# Substitutions at a nanobody interface with a Brucella autotransporter

Our target is an outer membrane autotransporter from an unclassified Brucella, possibly a single domain of it.

Target sequence: MTLGAGTATITTDGGKTAQFSNKLTGSGTLAVSGSGTLILSAANDYSGNTTIANGSTLQLGDGSTDGSLAGNVANAGTLTFHNQNGTTFAGEISGAGSLVQNGTGALTLSGDSQSFAGTTTVSGSSLLVSGKLGAR

Starting nanobody sequence: EVQLQESGGGLVQAGGSLRLSCAASGRTISTYNMGWFRQAPGKEREFVAEIDTDGGMRYYADSVKGRFTISRDNAKNTVYLQMNSLKPEDTAVYYCAAKRPSSEEYDYWGQGTQVTVSS

Predicted structure:
Amino acid sequence: MTLGAGTATITTDGGKTAQFSNKLTGSGTLAVSGSGTLILSAANDYSGNTTIANGSTLQLGDGSTDGSLAGNVANAGTLTFHNQNGTTFAGEISGAGSLVQNGTGALTLSGDSQSFAGTTTVSGSSLLVSGKLGAR
Amino acid sequence: EVQLQESGGGLVQAGGSLRLSCAASGRTISTYNMGWFRQAPGKEREFVAEIDTDGGMRYYADSVKGRFTISRDNAKNTVYLQMNSLKPEDTAVYYCAAKRPSSEEYDYWGQGTQVTVSS
Repeated sequence: MTLGAGTATITTDGGKTAQFSNKLTGSGTLAVSGSGTLILSAANDYSGNTTIANGSTLQLGDGSTDGSLAGNVANAGTLTFHNQNGTTFAGEISGAGSLVQNGTGALTLSGDSQSFAGTTTVSGSSLLVSGKLGAR
Repeated sequence: EVQLQESGGGLVQAGGSLRLSCAASGRTISTYNMGWFRQAPGKEREFVAEIDTDGGMRYYADSVKGRFTISRDNAKNTVYLQMNSLKPEDTAVYYCAAKRPSSEEYDYWGQGTQVTVSS
């Protein structure tokens, strides 16, 4: 599915989890909203940013099929890495939300996320910060 | 004109698995979003899962996330619900339903199949 210029919004209601398994590509921005969870379980390569609204959850991977993003993430909600295999995220994470690594695959953050002012929780394999990561 | 028939229900112990099938007739389901709902005695019918026309987007109630998987085979005109790690609270009549992607309402419903999970 191609994200054209502008912002595509996916809203997941509270009490529900939506999972999108197809690849997102193109130049557009993705906005994640609603009080539920959106799972992306593909290697997404769209170049626009991803925004996660306060109260919203974006999860990369479903524990067996990996998910990833190429661009930056403005995280006011929850960004969860739940991948089976080791992955690297090279973009910038910003905002004051929650960052969670709970996948069995190790996560490497290689980008400059010094502006991130939220919390980080690691309960899966490991989190390696080869770039920078801010904290509250 | 879409007729839906569920099958695969039964009695299973907690922790067990069942696979429900929903066979459609009358028209192909390839242009419909397909869903599963359930109703336990004394409770309102609740949403369980939904799958879009090609299976790219799937939705789950949080109470079944990670345990249940919805799938479809448009060539066989059939939708499935794989139910793993079953709990006594999953006991209900399970209904298959179909709606157009642009609709808020499900237009077609099956008769239901009973799932009973014993402790």

Every structure and binding outcome we discuss is a model's prediction, and none has been measured.

## 1. Candidate D54S, R58Y

We change the binder by D54S and R58Y, both in its CDR2 loop. What follows for predicted binding is a large impairment. Originally, binder Asp54 only grazes target Asn22, while Arg58 hydrogen bonds to target Gln19, backbone to backbone. The candidate cannot be placed reliably on the target, so we have no new contacts to read and cannot blame either substitution alone. The starting design remains the current lead.

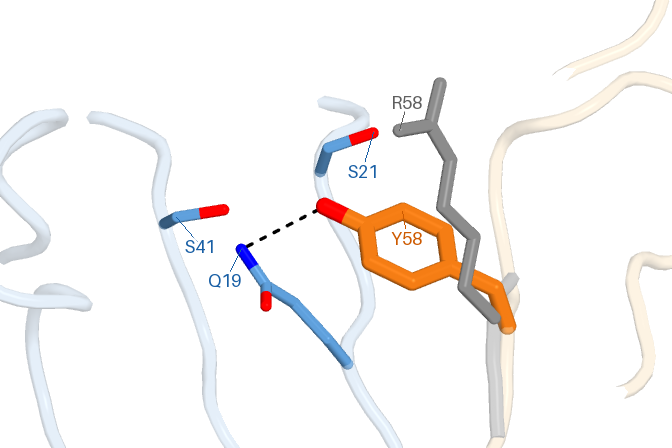
R58Y beside target Gln19, Ser21 and Ser41, with the old side chain gray, the new one orange and the target's residues blue. Dashes in these pictures mark polar contacts in a single prediction; the description keeps to bonds found in a majority of the models.

## 2. Candidate Y59R

We assess the Y59R variant, also in CDR2, and the computed verdict is strongly detrimental. Binder Tyr59 rests against target Ala18, but with arginine no dependable complex emerges. Alanine offers only a methyl group, and target Lys16 lies along the same strand, so a long, positively charged side chain may be poorly suited here.

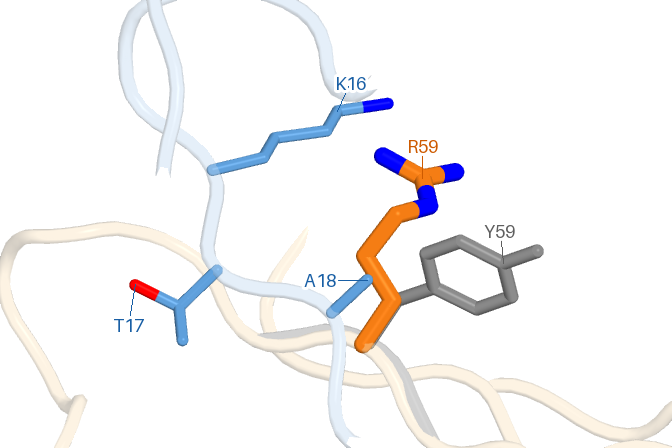
Y59R overlaid on the earlier design's pose, with target Lys16, Thr17 and Ala18.

## 3. Candidate M57F

Within the binder's CDR2, the M57F substitution decreases predicted affinity for the target. Met57 lies against target Phe20, and with phenylalanine the binder's placement becomes uncertain. You might expect two aromatic rings to pair well, but flexible methionine can perhaps settle where a rigid ring cannot.

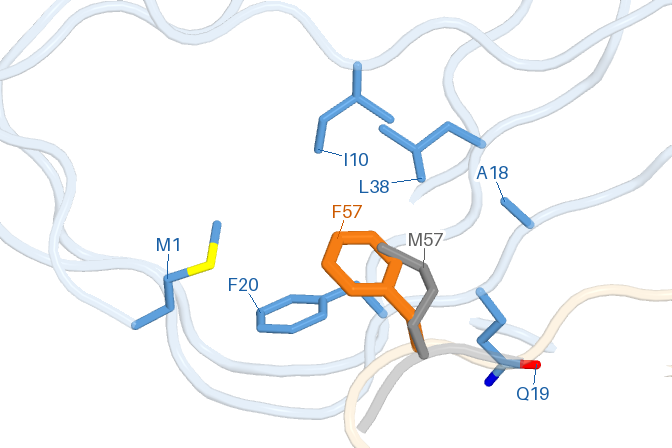
M57F among target residues including Ile10, Ala18, Phe20 and Leu38.

## 4. Candidate R58L, Y59L

Now we introduce R58L and Y59L together, and modelled binding is impaired. In the current lead, these positions supply a backbone hydrogen bond to target Gln19 and packing against target Ala18. The paired leucines give no trustworthy arrangement, so the contacts cannot tell us which one costs more.

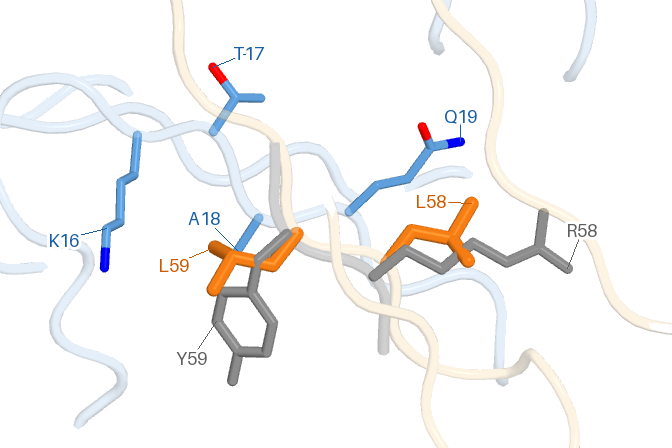
R58L and Y59L with target Lys16, Thr17, Ala18 and Gln19.

## 5. Candidate G56P, Y59N

For the variant carrying G56P and Y59N, the predicted verdict is heavily detrimental. Binder Gly56, in CDR2, pairs its backbone with that of target Ser21, and Tyr59 touches target Ala18; afterward, the binding geometry is unresolved. Proline restricts the backbone and lacks an amide hydrogen, which could disturb that pairing, although the asparagine may contribute too.

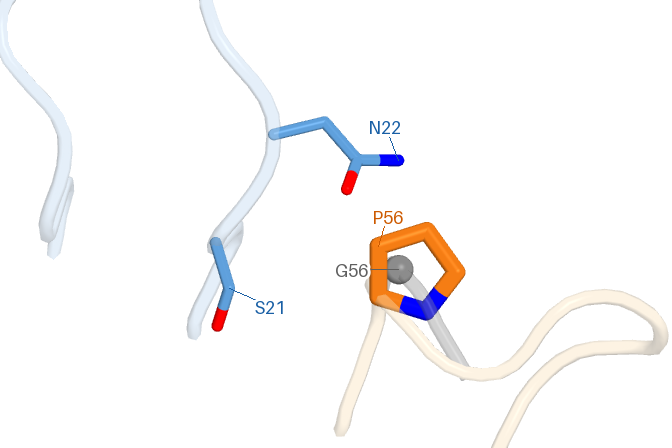
G56P overlaid on the earlier design's pose, near target Ser21 and Asn22.

## 6. Candidate G56L

The G56L substitution lowers the binder's expected affinity. Here we can see a trade: Leu56 packs against target Phe20 and Asn22, but the backbone hydrogen bond that glycine makes with target Ser21 is gone. The added packing apparently does not repay that loss.

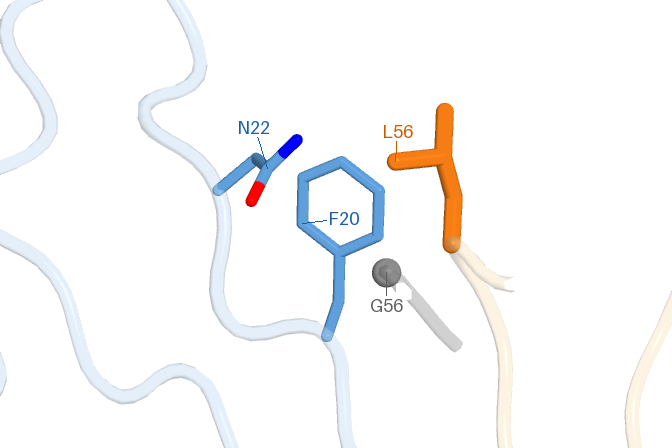
G56L with target Phe20 and Asn22.

## 7. Candidate G56S

We change the binder by G56S, and what follows is weaker predicted binding. Ser56 touches target Phe20, yet it too gives up the backbone bond to target Ser21. A small polar residue and a larger nonpolar one share the same loss, which suggests that the bond matters. We are still working from the starting design.

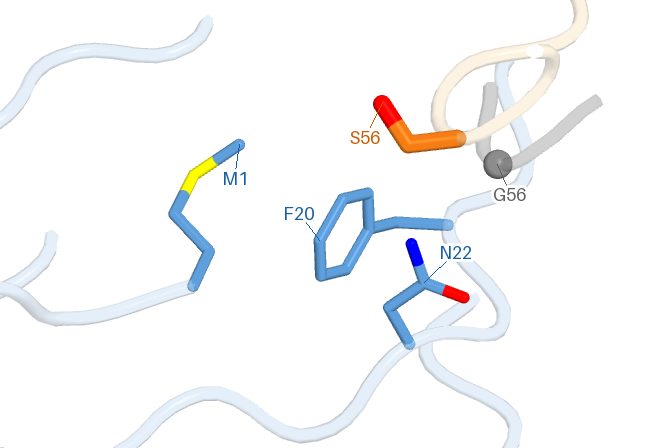
G56S with target Met1, Phe20 and Asn22.

## 8. Candidate G56Q, Y59S

We assess G56Q together with Y59S, and the computed verdict is beneficial. Binder Gln56 keeps the backbone pairing with target Ser21 and adds further hydrogen bonding from its backbone to that residue. It also packs against target Phe20 and Asn22 and hydrogen bonds to Asn22. Binder Ser59, though much smaller than tyrosine, still touches target Ala18.

Glutamine carries an amide on a flexible stem, a plausible match for this polar target loop. The new contacts draw our eye to position 56, but the substitutions arrive together and we cannot divide the credit. Both go forward in the current lead.

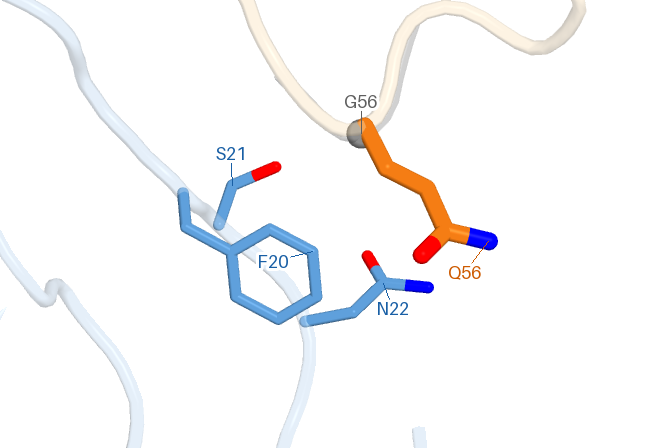
G56Q with target Phe20, Ser21 and Asn22.

## 9. Candidate M57S

Within this updated binder, M57S sharply decreases predicted affinity. Met57 now lies across target Ala18 and Phe20, whereas the serine variant has no convincing placement. Serine is probably too short and polar to cover that nonpolar patch. Recall that phenylalanine also loses ground here, so shape seems to count alongside hydrophobicity.

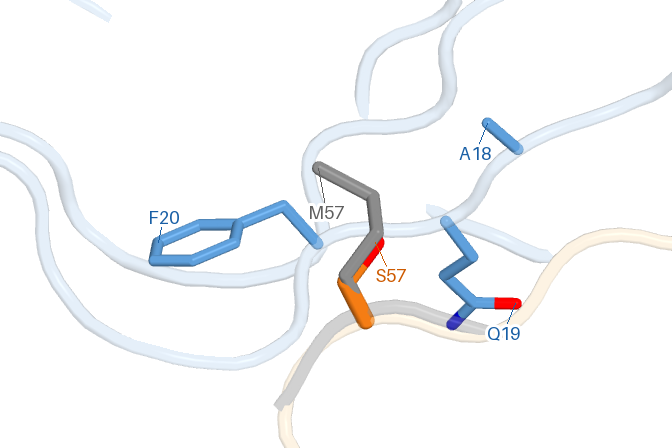
M57S overlaid on the earlier design's pose, with target Ala18, Gln19 and Phe20.

## 10. Candidate Q56Y

The binder is changed by Q56Y, and modelled binding suffers greatly. Gln56 engages target Phe20, Ser21 and Asn22; with tyrosine, we cannot say where the binder sits. Tyrosine can hydrogen bond too, but its hydroxyl is on a bulky, rigid ring that may be unable to reproduce glutamine's fit. We keep Gln56.

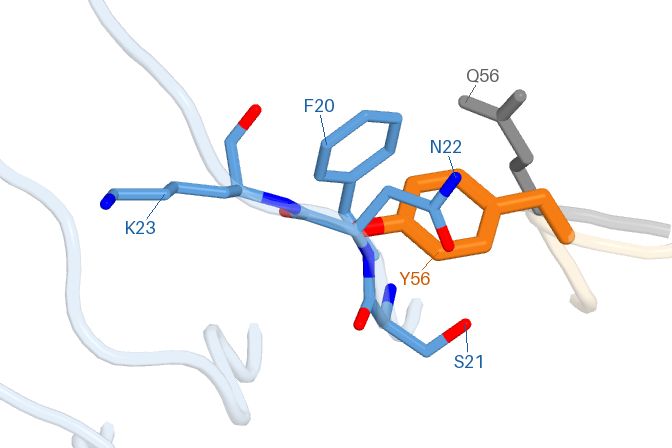
Q56Y overlaid on the earlier design's pose, with target Phe20, Ser21, Asn22 and Lys23.

## 11. Candidate R58N, S59P

We evaluate R58N with S59P, and the prediction is strongly detrimental. Binder Arg58 bonds to the backbone of target Gln19 and Ser59 meets target Ala18, but the candidate yields no reliable contacts to compare. Proline could distort a stretch that pairs with a target strand, though its effect is not separated from asparagine's.

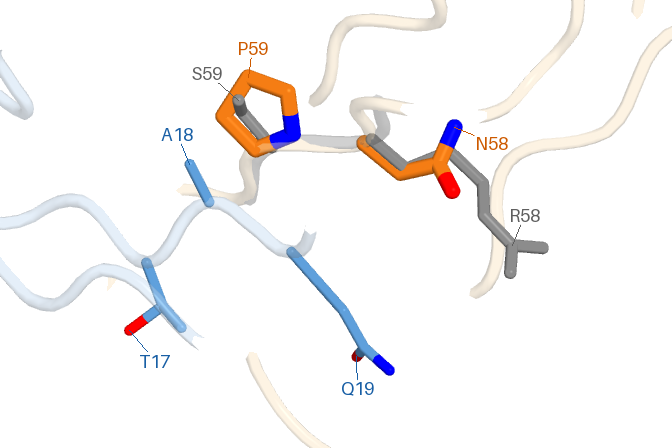
R58N and S59P overlaid on the earlier design's pose, with target Thr17, Ala18 and Gln19.

## 12. Candidate G55L, M57G

Together, the CDR2 substitutions G55L and M57G greatly reduce expected affinity. Binder Gly55 only brushes target Ser21, while Met57 covers target Ala18 and Phe20. The candidate's position on the target is unclear. Removing methionine's side chain is a plausible cause, given M57S, but leucine at 55 may carry its own cost.

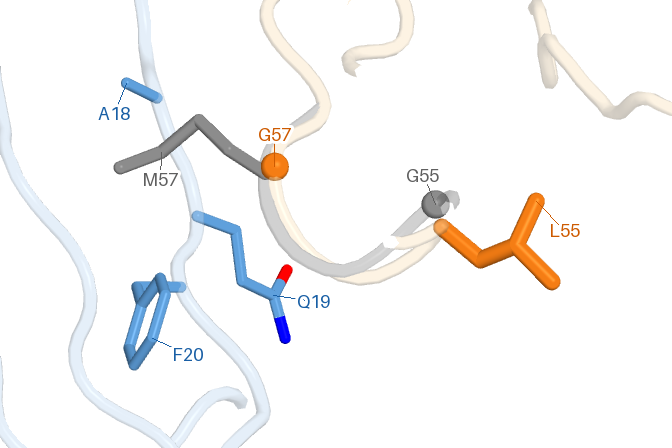
G55L and M57G overlaid on the earlier design's pose, with target Ala18, Gln19 and Phe20.

## 13. Candidate R58F

We change the binder by R58F. What follows for predicted binding is enhancement. Phe58 preserves arginine's backbone hydrogen bond to target Gln19 and also packs against that residue. Elsewhere, binder Gln56 loses its contact with target Phe20.

A flat ring can lie along a glutamine side chain, and that gain seems to outweigh the loss. The similar tyrosine fares poorly in candidate 1, but there it comes with D54S and different neighbours, so we have no clean comparison. Phe58 joins Gln56 and Ser59 in the current lead.

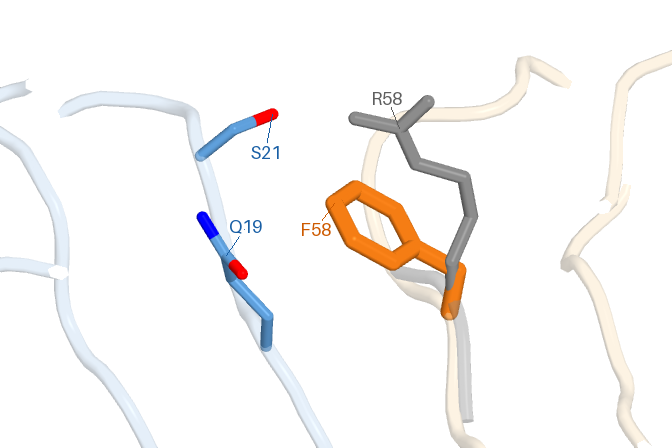
R58F with target Gln19 and Ser21.

## 14. Candidate Q56Y, F58N

We assess Q56Y combined with F58N; the computed verdict is severely detrimental. In the current lead, Gln56 bonds to target Ser21 and Asn22, and Phe58 pairs with and leans on target Gln19. Replacing both leaves no credible complex. Q56Y is already costly alone in candidate 10, so we learn little about asparagine itself.

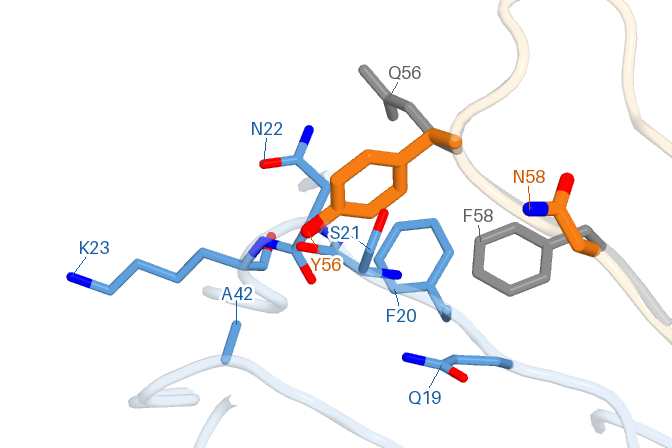
Q56Y and F58N overlaid on the earlier design's pose, with target residues including Gln19, Phe20, Ser21 and Asn22.

## 15. Candidate G55L, S59E

Within the binder, G55L and S59E steeply decrease predicted affinity. Beforehand, Gly55 skims target Ser21 and Ser59 sits against target Ala18; afterward, the arrangement is too uncertain to interpret. Leucine might crowd the loop, or glutamate's charge might sit badly beside alanine, but the contacts do not decide it. Neither substitution is kept.

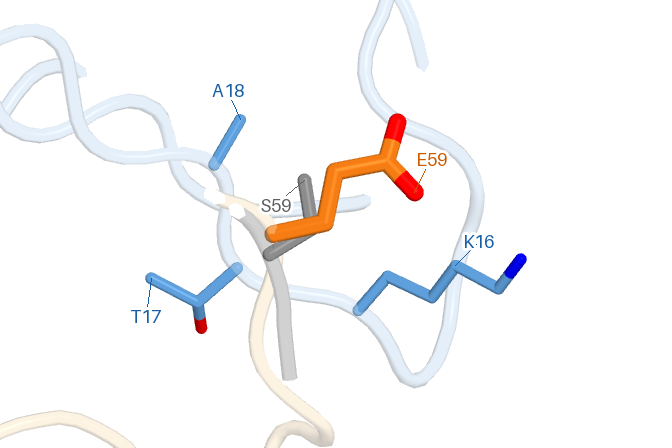
S59E with target Lys16, Thr17 and Ala18.

## What this target wants from a binder

The best design overall is candidate 13, carrying G56Q, R58F and Y59S. Its predicted binding is far better than the starting design's, and its interface is modelled with moderate confidence.

Final sequence: EVQLQESGGGLVQAGGSLRLSCAASGRTISTYNMGWFRQAPGKEREFVAEIDTDGQMFSYADSVKGRFTISRDNAKNTVYLQMNSLKPEDTAVYYCAAKRPSSEEYDYWGQGTQVTVSS

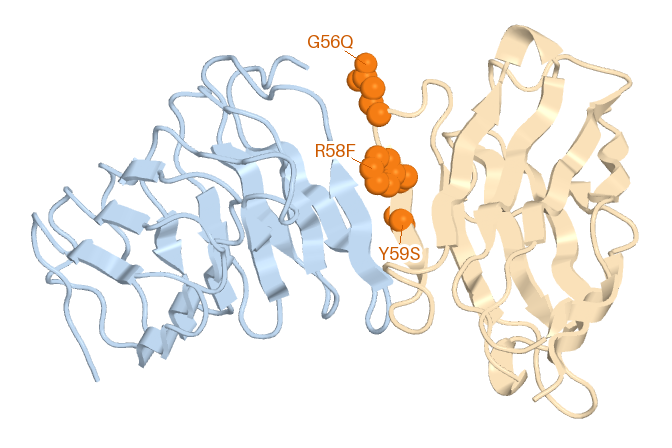
The whole final complex, with the target pale blue, the binder pale orange and the side chains changed by G56Q, R58F and Y59S as orange spheres.

The predictions favor a binder that runs its backbone alongside target residues Gly15 to Asn22. Binder Gln56, Phe58, Tyr60 and Asp62 pair with the backbones of target Ser21, Gln19, Thr17 and Gly15, respectively. In the framework, Asp62 also hydrogen bonds to target Thr17, while Phe47 and Lys65 rest against target Lys16 and Thr17. No candidate varies these framework positions, so their preferences remain open.

In CDR2, the predictions favor flexible, nonpolar methionine at 57 against target Phe20, and phenylalanine's ring at 58 against target Gln19. They also favor, as a pair, glutamine at 56 reaching target Asn22 and a small serine at 59 beside target Ala18.

They disfavor leucine, serine or tyrosine at 56, phenylalanine or serine at 57, and arginine at 59. Proline at 56 or 59 and leucine at 55 deserve caution too, although we see them only alongside other substitutions. Above all, the predictions favor adding side-chain contacts while keeping the backbone pairing intact.